A binder for this site has to cover aromatic and aliphatic side chains on a set of strands and loops while also accommodating the many acidic groups among and around them. The site belongs to a Fibrobacter succinogenes major paralogous domain-containing protein from Bacteroidota.

Target sequence: MRIRSLQTILPVILLLFTSGTGDEGIRIGKQTWMNRNLEVEQFSNGTRIKQAKTEDEWLDAGAKGEPVWCYYEFDDKLGKPYGKLYNWYAVSHPSGLAPSGWRIPEVDDYLKLMEEFGGKDSCALVLKNTDGWSGRKKGNGSNASGFSALPGGMVDDAGWFGLEGYFGGWWTASTDSTGKPVMVGLDFAHTGATFTSEDKSFGYAVRCIQGK

Starting binder, a 94-residue minibinder: MSRYPEGVSKEVRELAERVEKRFEEIKRIFVKTGGDSKLARKLLVELYRPIGKEARKIVRDPEEKRSLVEWVKEMRAEFFDFVEEELERMKRRQ

Predicted starting complex, target first:
């Protein structure tokens, strides 16, 4: 019986640590995901996306069906670590929210991500970041996936914020059978992820996936 | 901890009372369902929708808004402390 040496293990460890696709991407199974939430302020054609800095500006954009983004609590310092919250009108905009080489993930893209880690009901521990989640450190994940999910919360259609530290939500490019947009959520206590149909005027983060 | 935001109109206080009742209702549902955090999150989102829209109709000045916002943040923190405590209690019974 041959005993496998430390040298056999070393190439495997190196491949795991260098399997990313560059400074902005992380390979997870057969997919490559952005390693942080989206932070663009312009569509792909160069048109600027309006920043809401007040409740009235957020509400006005939603009422008019116009694209908008904000930081959590309209506070650059608090919100920047979580990336930007975008309304659906930004996500679905024909000018293209995702940077060149990236796209907005569909529900199926998230399901495939989750299957790498035991499926929708078991994936939270390995997707969540190692800090930032509430629950007396019990809400934190292992980040074994490298996805580094952050609990950036949400903004509602009236410009009210909630759930920072307890919940992270991400838009998908998918809509349900009634045409409502779908978002994916992780929370501090649940062992899995949820998909929820949501109003177009709500704000969630976006995490892009590589591809066309 | 105060059950009302301080220095607010009767209308804002009545809104705060409804919000408090909803937090207490959600706590009871969390316990009754054996700690179903997915359901509790869904109910919290449903609570947030009417607060923002209703508050905009009745809040008259920035100080009143700040008082209500800070009070809601405190109620939310209390709720998540409750959730953590109940999850710990459920573990000890196993």
């Amino acid at each position: 019986m041959r005993i496998r040496s430390l040298q056999t293990i070393l190439p495997v460890i190196l491949l795991l640590f260098t399997s990313g696709t560059g400074d902005e991407g992380i390979r997870i199974g057969k997919q490559t995901w952005m390693n942080r939430n989206l932070e663009v302020e312009q569509f792909s054609n160069g048109t600027r996306i309006k920043q809401a800095k007040t409740e009235d500006e957020w509400l006005d954009a939603g009422a008019k069906g116009e694209p908008v983004w904000c930081y959590y609590e309209f506070d650059d310092k608090l919100g920047k670590p979580y990336g930007k919250l975008y309304n659906w009108y930004a996500v679905s905009h024909p000018s293209g929210l995702a940077p060149s080489g990236w796209r907005i993930p569909e529900v199926d893209d998230y399901l495939k991500l989750m299957e790498e880690f035991g499926g929708k009901d078991s994936c939270a521990l390995v997707l969540k970041n190692t800090d930032g989640w509430s629950g007396r450190k019990k809400g934190n994940g292992s980040n074994a996936s490298g996805f580094s999910a952050l609990p950036g919360g949400m903004v509602d259609d009236a410009g009210w914020f909630g759930l920072e530290g307890y919940f992270g939500g991400w838009w998908t490019a998918s809509t349900d059978s009634t045409g409502k947009p779908v978002m994916v959520g992780l929370d501090f206590a649940h062992t899995g992820a949820t998909f929820t149909s949501e109003d177009k005027s709500f704000g969630y983060a976006v995490r892009c996936i590589q591809g066309k | 901890m105060s059950r009302y935001p301080e220095g607010v109109s009767k209308e804002v206080r009545e809104l705060a009372e409804r919000v408090e009742k909803r937090f207490e209702e959600i706590k009871r549902i969390f316990v009754k369902t054996g700690g179903d955090s997915k359901l509790a999150r869904k109910l919290l989102v449903e609570l947030y929708r009417p607060i923002g829209k209703e508050a905009r109709k009745i809040v008259r000045d920035p100080e009143e808004k700040r008082s209500l916002v800070e009070w809601v943040k405190e109620m939310r923190a209390e709720f998540f402390d409750f959730v953590e405590e109940e999850l710990e209690r459920m573990k000890r019974r196993q």

The binder meets the target with its second and third helices. All structures and effects on binding here are computed predictions, not measurements. Each step edits the parent sequence, meaning the best design so far.

The first step is R76->E/L87->I, in helix 3. R76 only grazes target F161, G162 and L163, and L87 grazes target A189. The pair reads as a large gain in predicted binding and becomes the parent sequence. E76 lies against target L163 and hydrogen-bonds to its backbone, I87 rests on target H190, and binder K38 gains a hydrogen bond to the target F195 backbone. A carboxylate can accept a bond from a backbone amide, as arginine cannot, which may contribute, though neither edit is tested alone.

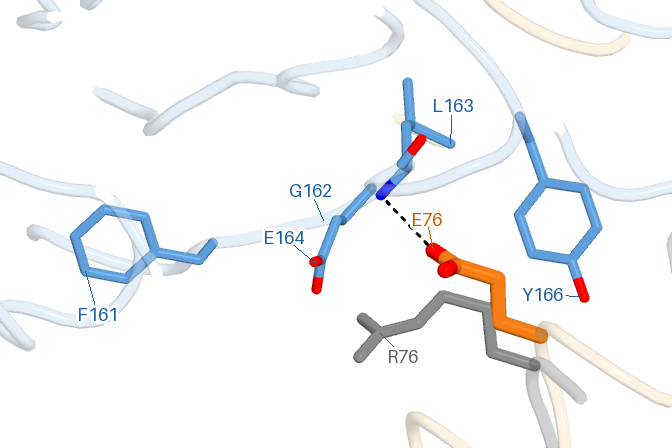
R76->E beside target G162, L163 and Y166, with the old side chain gray, the new one orange and target residues blue. In every panel, a dashed line is a polar contact in that particular model; some don't hold up in repeat predictions, and the text doesn't count them.

In helix 2, S37->L/I51->W replaces a serine hydrogen-bonded to target H190 and an isoleucine lying against target W160. The predicted affinity trails that of the parent sequence, which stays. L37 touches target D187 and H190 without the hydrogen bond. W51 still meets target W160, but binder L68 no longer does, suggesting that the bulky indole displaces a neighbor.

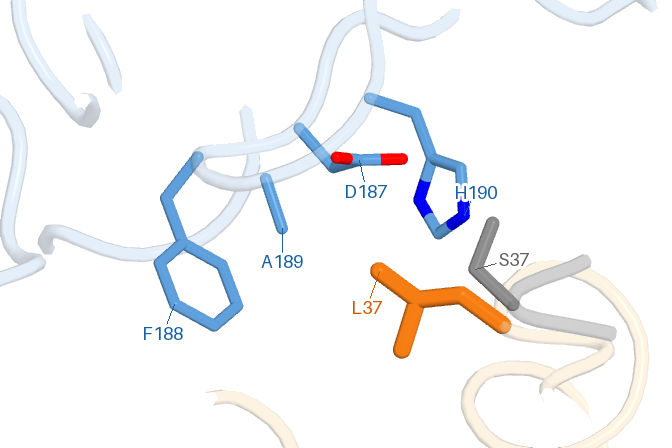
S37->L beside target D187 and H190.

K53->A/V72->L alters a lysine paired with target D157 and a helix 3 valine touching target W160. This binder is expected to bind far more weakly and is set aside. A53 makes no lasting contact, L72 stays on target W160, and binder R41 loses its hydrogen bond to target T196. Crowding by the larger leucine is plausible, but cannot be separated from removal of the lysine.

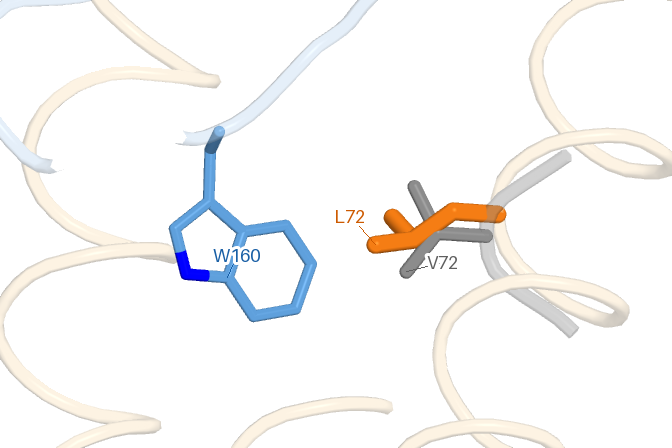
V72->L beside target W160.

K73->Y/E76->D changes the salt-bridge partner of target E73 and the glutamate bonded to the target L163 backbone. The variant is dropped, with far worse predicted binding. It cannot be placed reliably on the target, so its contacts are unknown. Tyrosine lacks the positive charge, and aspartate may be too short to reach the backbone.

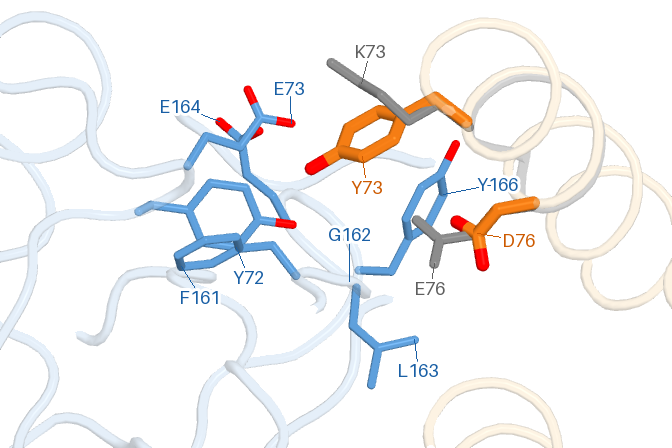
K73->Y/E76->D laid onto the parent sequence's pose, near target E73 and L163.

S37->R/E76->K puts positive charges where the binder hydrogen-bonds to target H190 and L163. It amounts to a large predicted loss, and the parent sequence stands. The placement is again too uncertain to assign contacts. Lysine's side chain cannot accept the bond that glutamate does, a possible cause, though the arginine may share the blame.

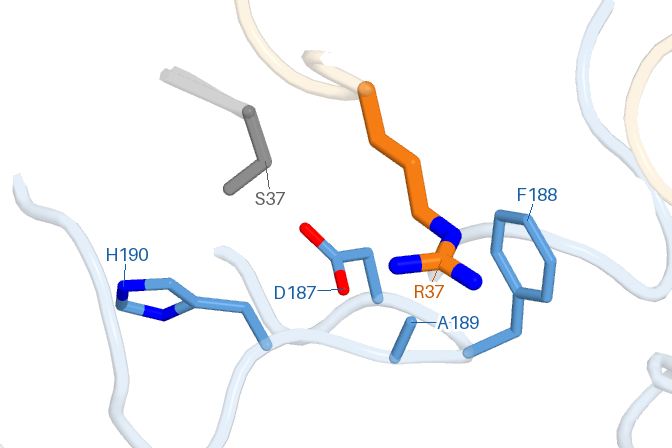
S37->R near target D187, A189 and H190.

S37->Q/P50->A edits the serine at target H190 together with a helix 2 proline that has no lasting target contact. The modelled affinity exceeds that of the parent sequence, and both edits are carried forward. Q37 hydrogen-bonds to the backbones of target A189 and H190. Binder R41 trades its bond to target T196 for a salt bridge with target D187, while binder K53 loses its bridge to target D157. Glutamine's reach may help, or replacing proline may regularize the helix and reposition its side chains.

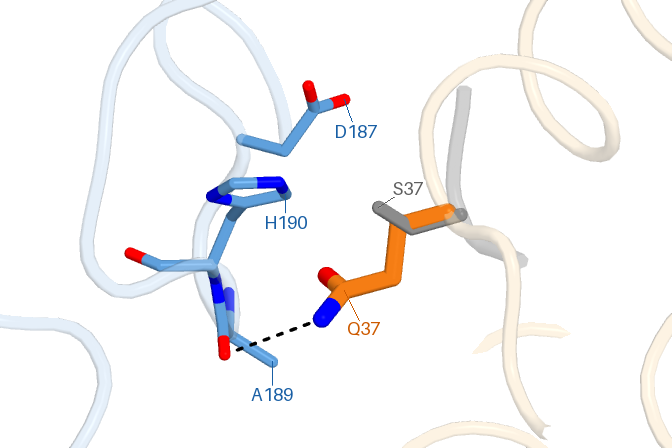
S37->Q beside target D187, A189 and H190.

I51->E/E84->Q changes residues resting on target W160 and F188, respectively. This binder is predicted to bind about as strongly as the parent sequence, which is retained. Q84 keeps its contact, E51 loses its own, and binder K53 regains target D157. Position 51 seems dispensable, unless the restored salt bridge compensates.

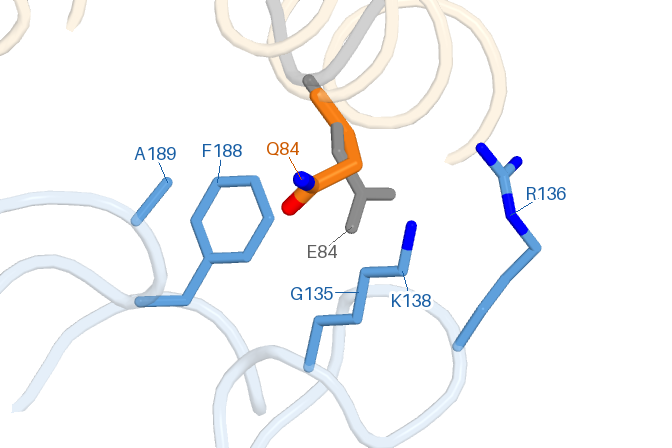
E84->Q near target R136, K138 and F188.

Q37->L/I87->L replaces the glutamine bonded to target A189 and H190, and an isoleucine now only brushing A189. The variant shows no real gain or loss in computed binding and is not adopted. L37 lies against target D187, and L87 brushes target A189. The glutamine's hydrogen bonds therefore look replaceable, and the earlier gains may owe more to binder E76 and A50.

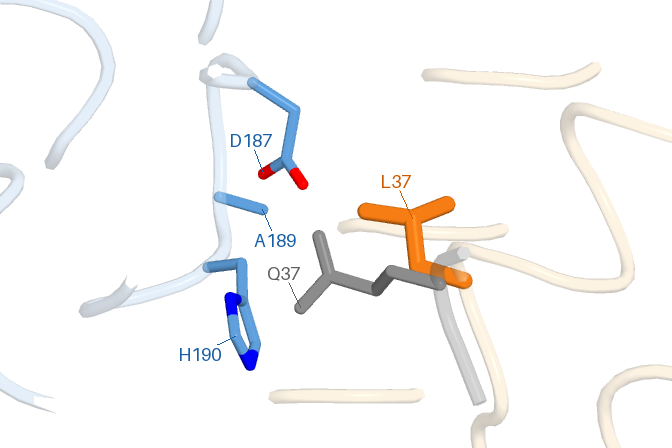
Q37->L beside target D187, A189 and H190.

E84->A/E85->Q removes two helix 3 charges, the first lying against target F188 and the second without a steady partner. This is a non-event for predicted binding, so the parent sequence stays. A84 still touches target F188 and Q85 remains free, suggesting that neither carboxylate is needed.

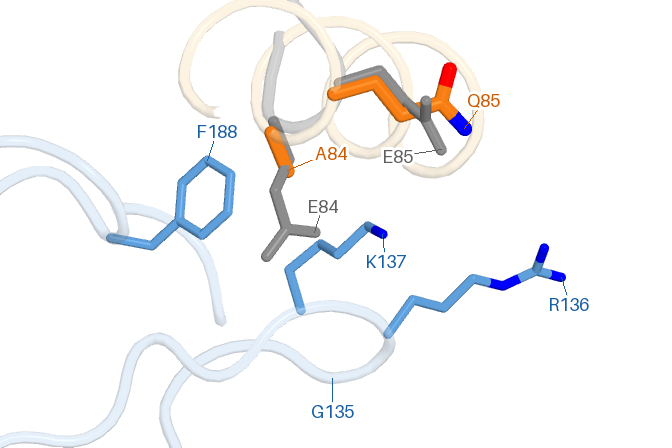
E84->A/E85->Q near target R136, K137 and F188.

F80->P/E88->Q replaces a ring nestled among target L163, Y166 and F188, and a glutamate skimming target K138. Expected affinity falls below that of the parent sequence, and the edits are discarded. P80 touches target S134, Y166 and F188 but misses L163, while Q88 has no lasting contact. Proline probably covers less of this hydrophobic patch and may distort helix 3.

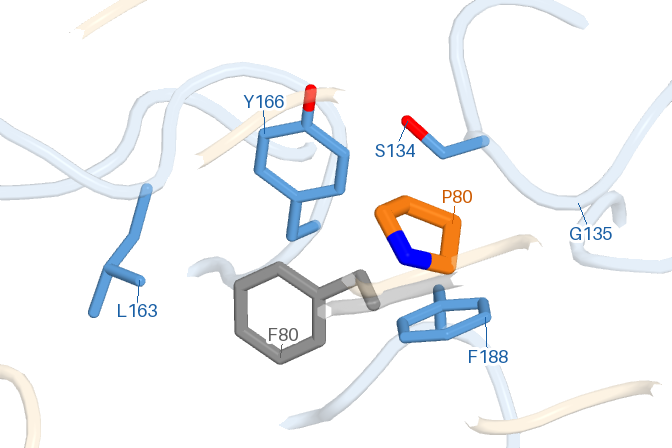
F80->P among target S134, L163, Y166 and F188.

Y48->W/K65->R changes a helix 2 tyrosine spanning target W160, G162 and L163, and a helix 3 lysine engaging target E55 and W160. This binder is modelled as binding more weakly and is not kept. R65 preserves the lysine's salt bridge and packing, whereas W48 only grazes target D156 and W160. The likelier cause is an indole that fits poorly where the smaller ring lay.

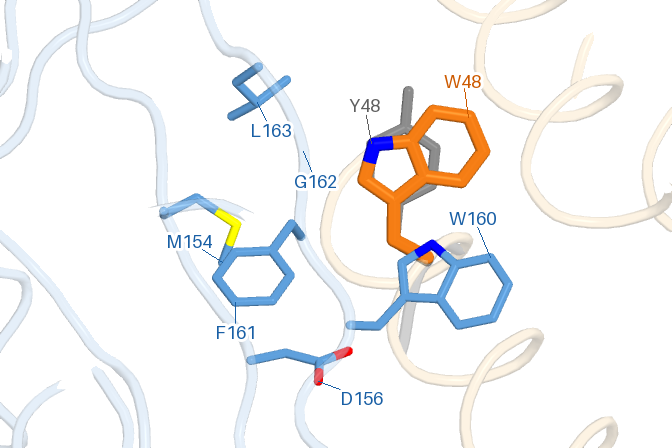
Y48->W near target D156, W160, G162 and L163.

T33->S/K38->E alters a helix 1 threonine with no steady contact, and a lysine that touches target T194 and T196 and bonds to the F195 backbone. The variant is predicted neither to gain nor to lose, leaving the parent sequence in place. S33 stays free and E38 keeps only target T194, so that backbone bond appears to matter little.

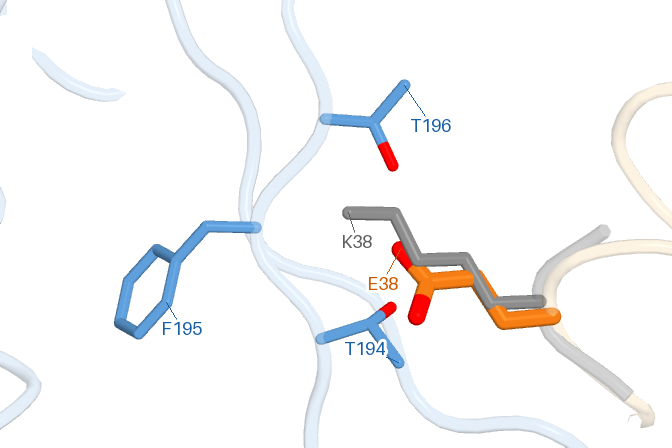
K38->E beside target T194, F195 and T196.

V69->P/F80->W edits a valine on target W160 and the phenylalanine on target L163, Y166 and F188. The result is a loss for predicted binding, and neither edit is kept. P69 still touches target W160, but W80 misses target L163, and binder R56 and K65 both lose their bridges to target E55. Proline may disturb helix 3, the larger ring may fit badly, or both.

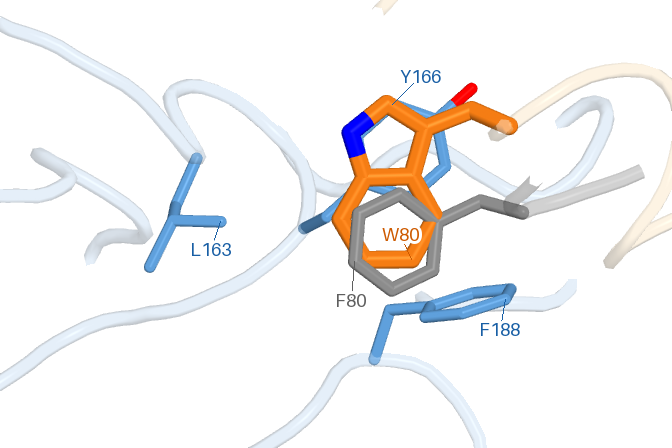
F80->W among target L163, Y166 and F188.

K42->A/E84->D shortens side chains that touch target T196 and F188, respectively. Computed affinity roughly equals that of the parent sequence, which stays. A42 loses its contact, while D84 keeps target F188 and adds a salt bridge to target K138. Exposed ion pairs often yield little because water competes for both partners, though two small effects could also cancel.

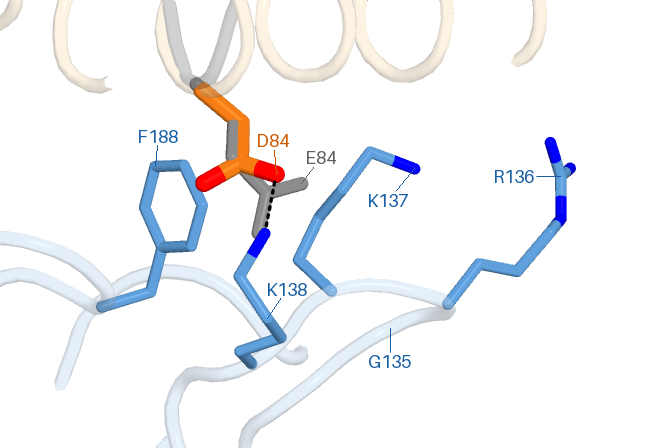
E84->D near target K138 and F188.

K38->T/A77->D replaces the lysine lying along target T194 to T196 and a helix 3 alanine just reaching target Y166. This binder is expected to bind about as well as the parent sequence and does not replace it. T38 keeps only target T194, and D77 hydrogen-bonds to target Y166. The new bond may merely repay the cost of taking water from the carboxylate.

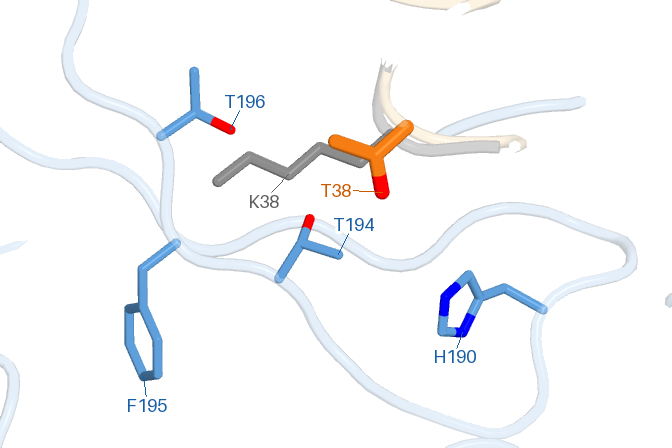
K38->T beside target T194, F195 and T196.

The best design overall carries S37->Q/P50->A/R76->E/L87->I. It is predicted to bind far better than the start, with a confidently modelled interface.

Final sequence: MSRYPEGVSKEVRELAERVEKRFEEIKRIFVKTGGDQKLARKLLVELYRAIGKEARKIVRDPEEKRSLVEWVKEMEAEFFDFVEEEIERMKRRQ

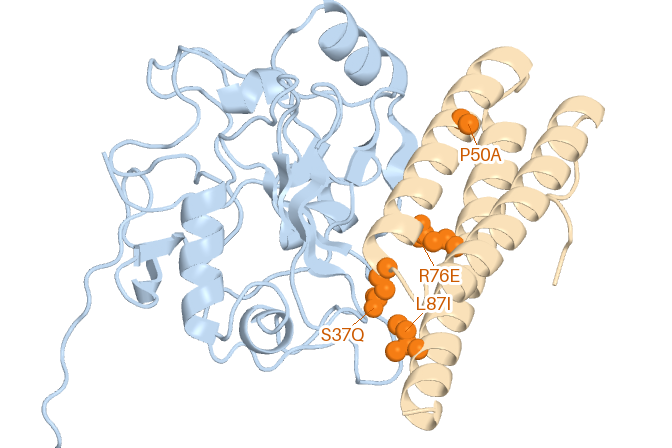
The final complex, with the target pale blue, the binder pale orange and side chains that differ from the start as orange spheres.

The predictions favor a binder that covers the target's hydrophobic surface with closely sized side chains. Binder Y48 spans target W160 to L163, binder F80 sits among target L163, Y166 and F188, and aliphatic residues at binder positions 68, 69 and 72 surround target W160. Glutamate is favored at binder position 76, where it reaches the target L163 backbone. Around this center, binder R41, R49, R56, K65 and K73 pair with target acids, although their individual worth is untested. Binder Q37 and A50 are favored as a pair, while positions 38, 42 and 84 tolerate varied chemistry.

The changes to avoid, each seen only alongside another edit, are aspartate or lysine at binder position 76, tryptophan at 48, 51 or 80, and proline within helix 3. S37->R, K53->A, V72->L and K73->Y also warrant caution, since each belongs to a pair with a large predicted loss.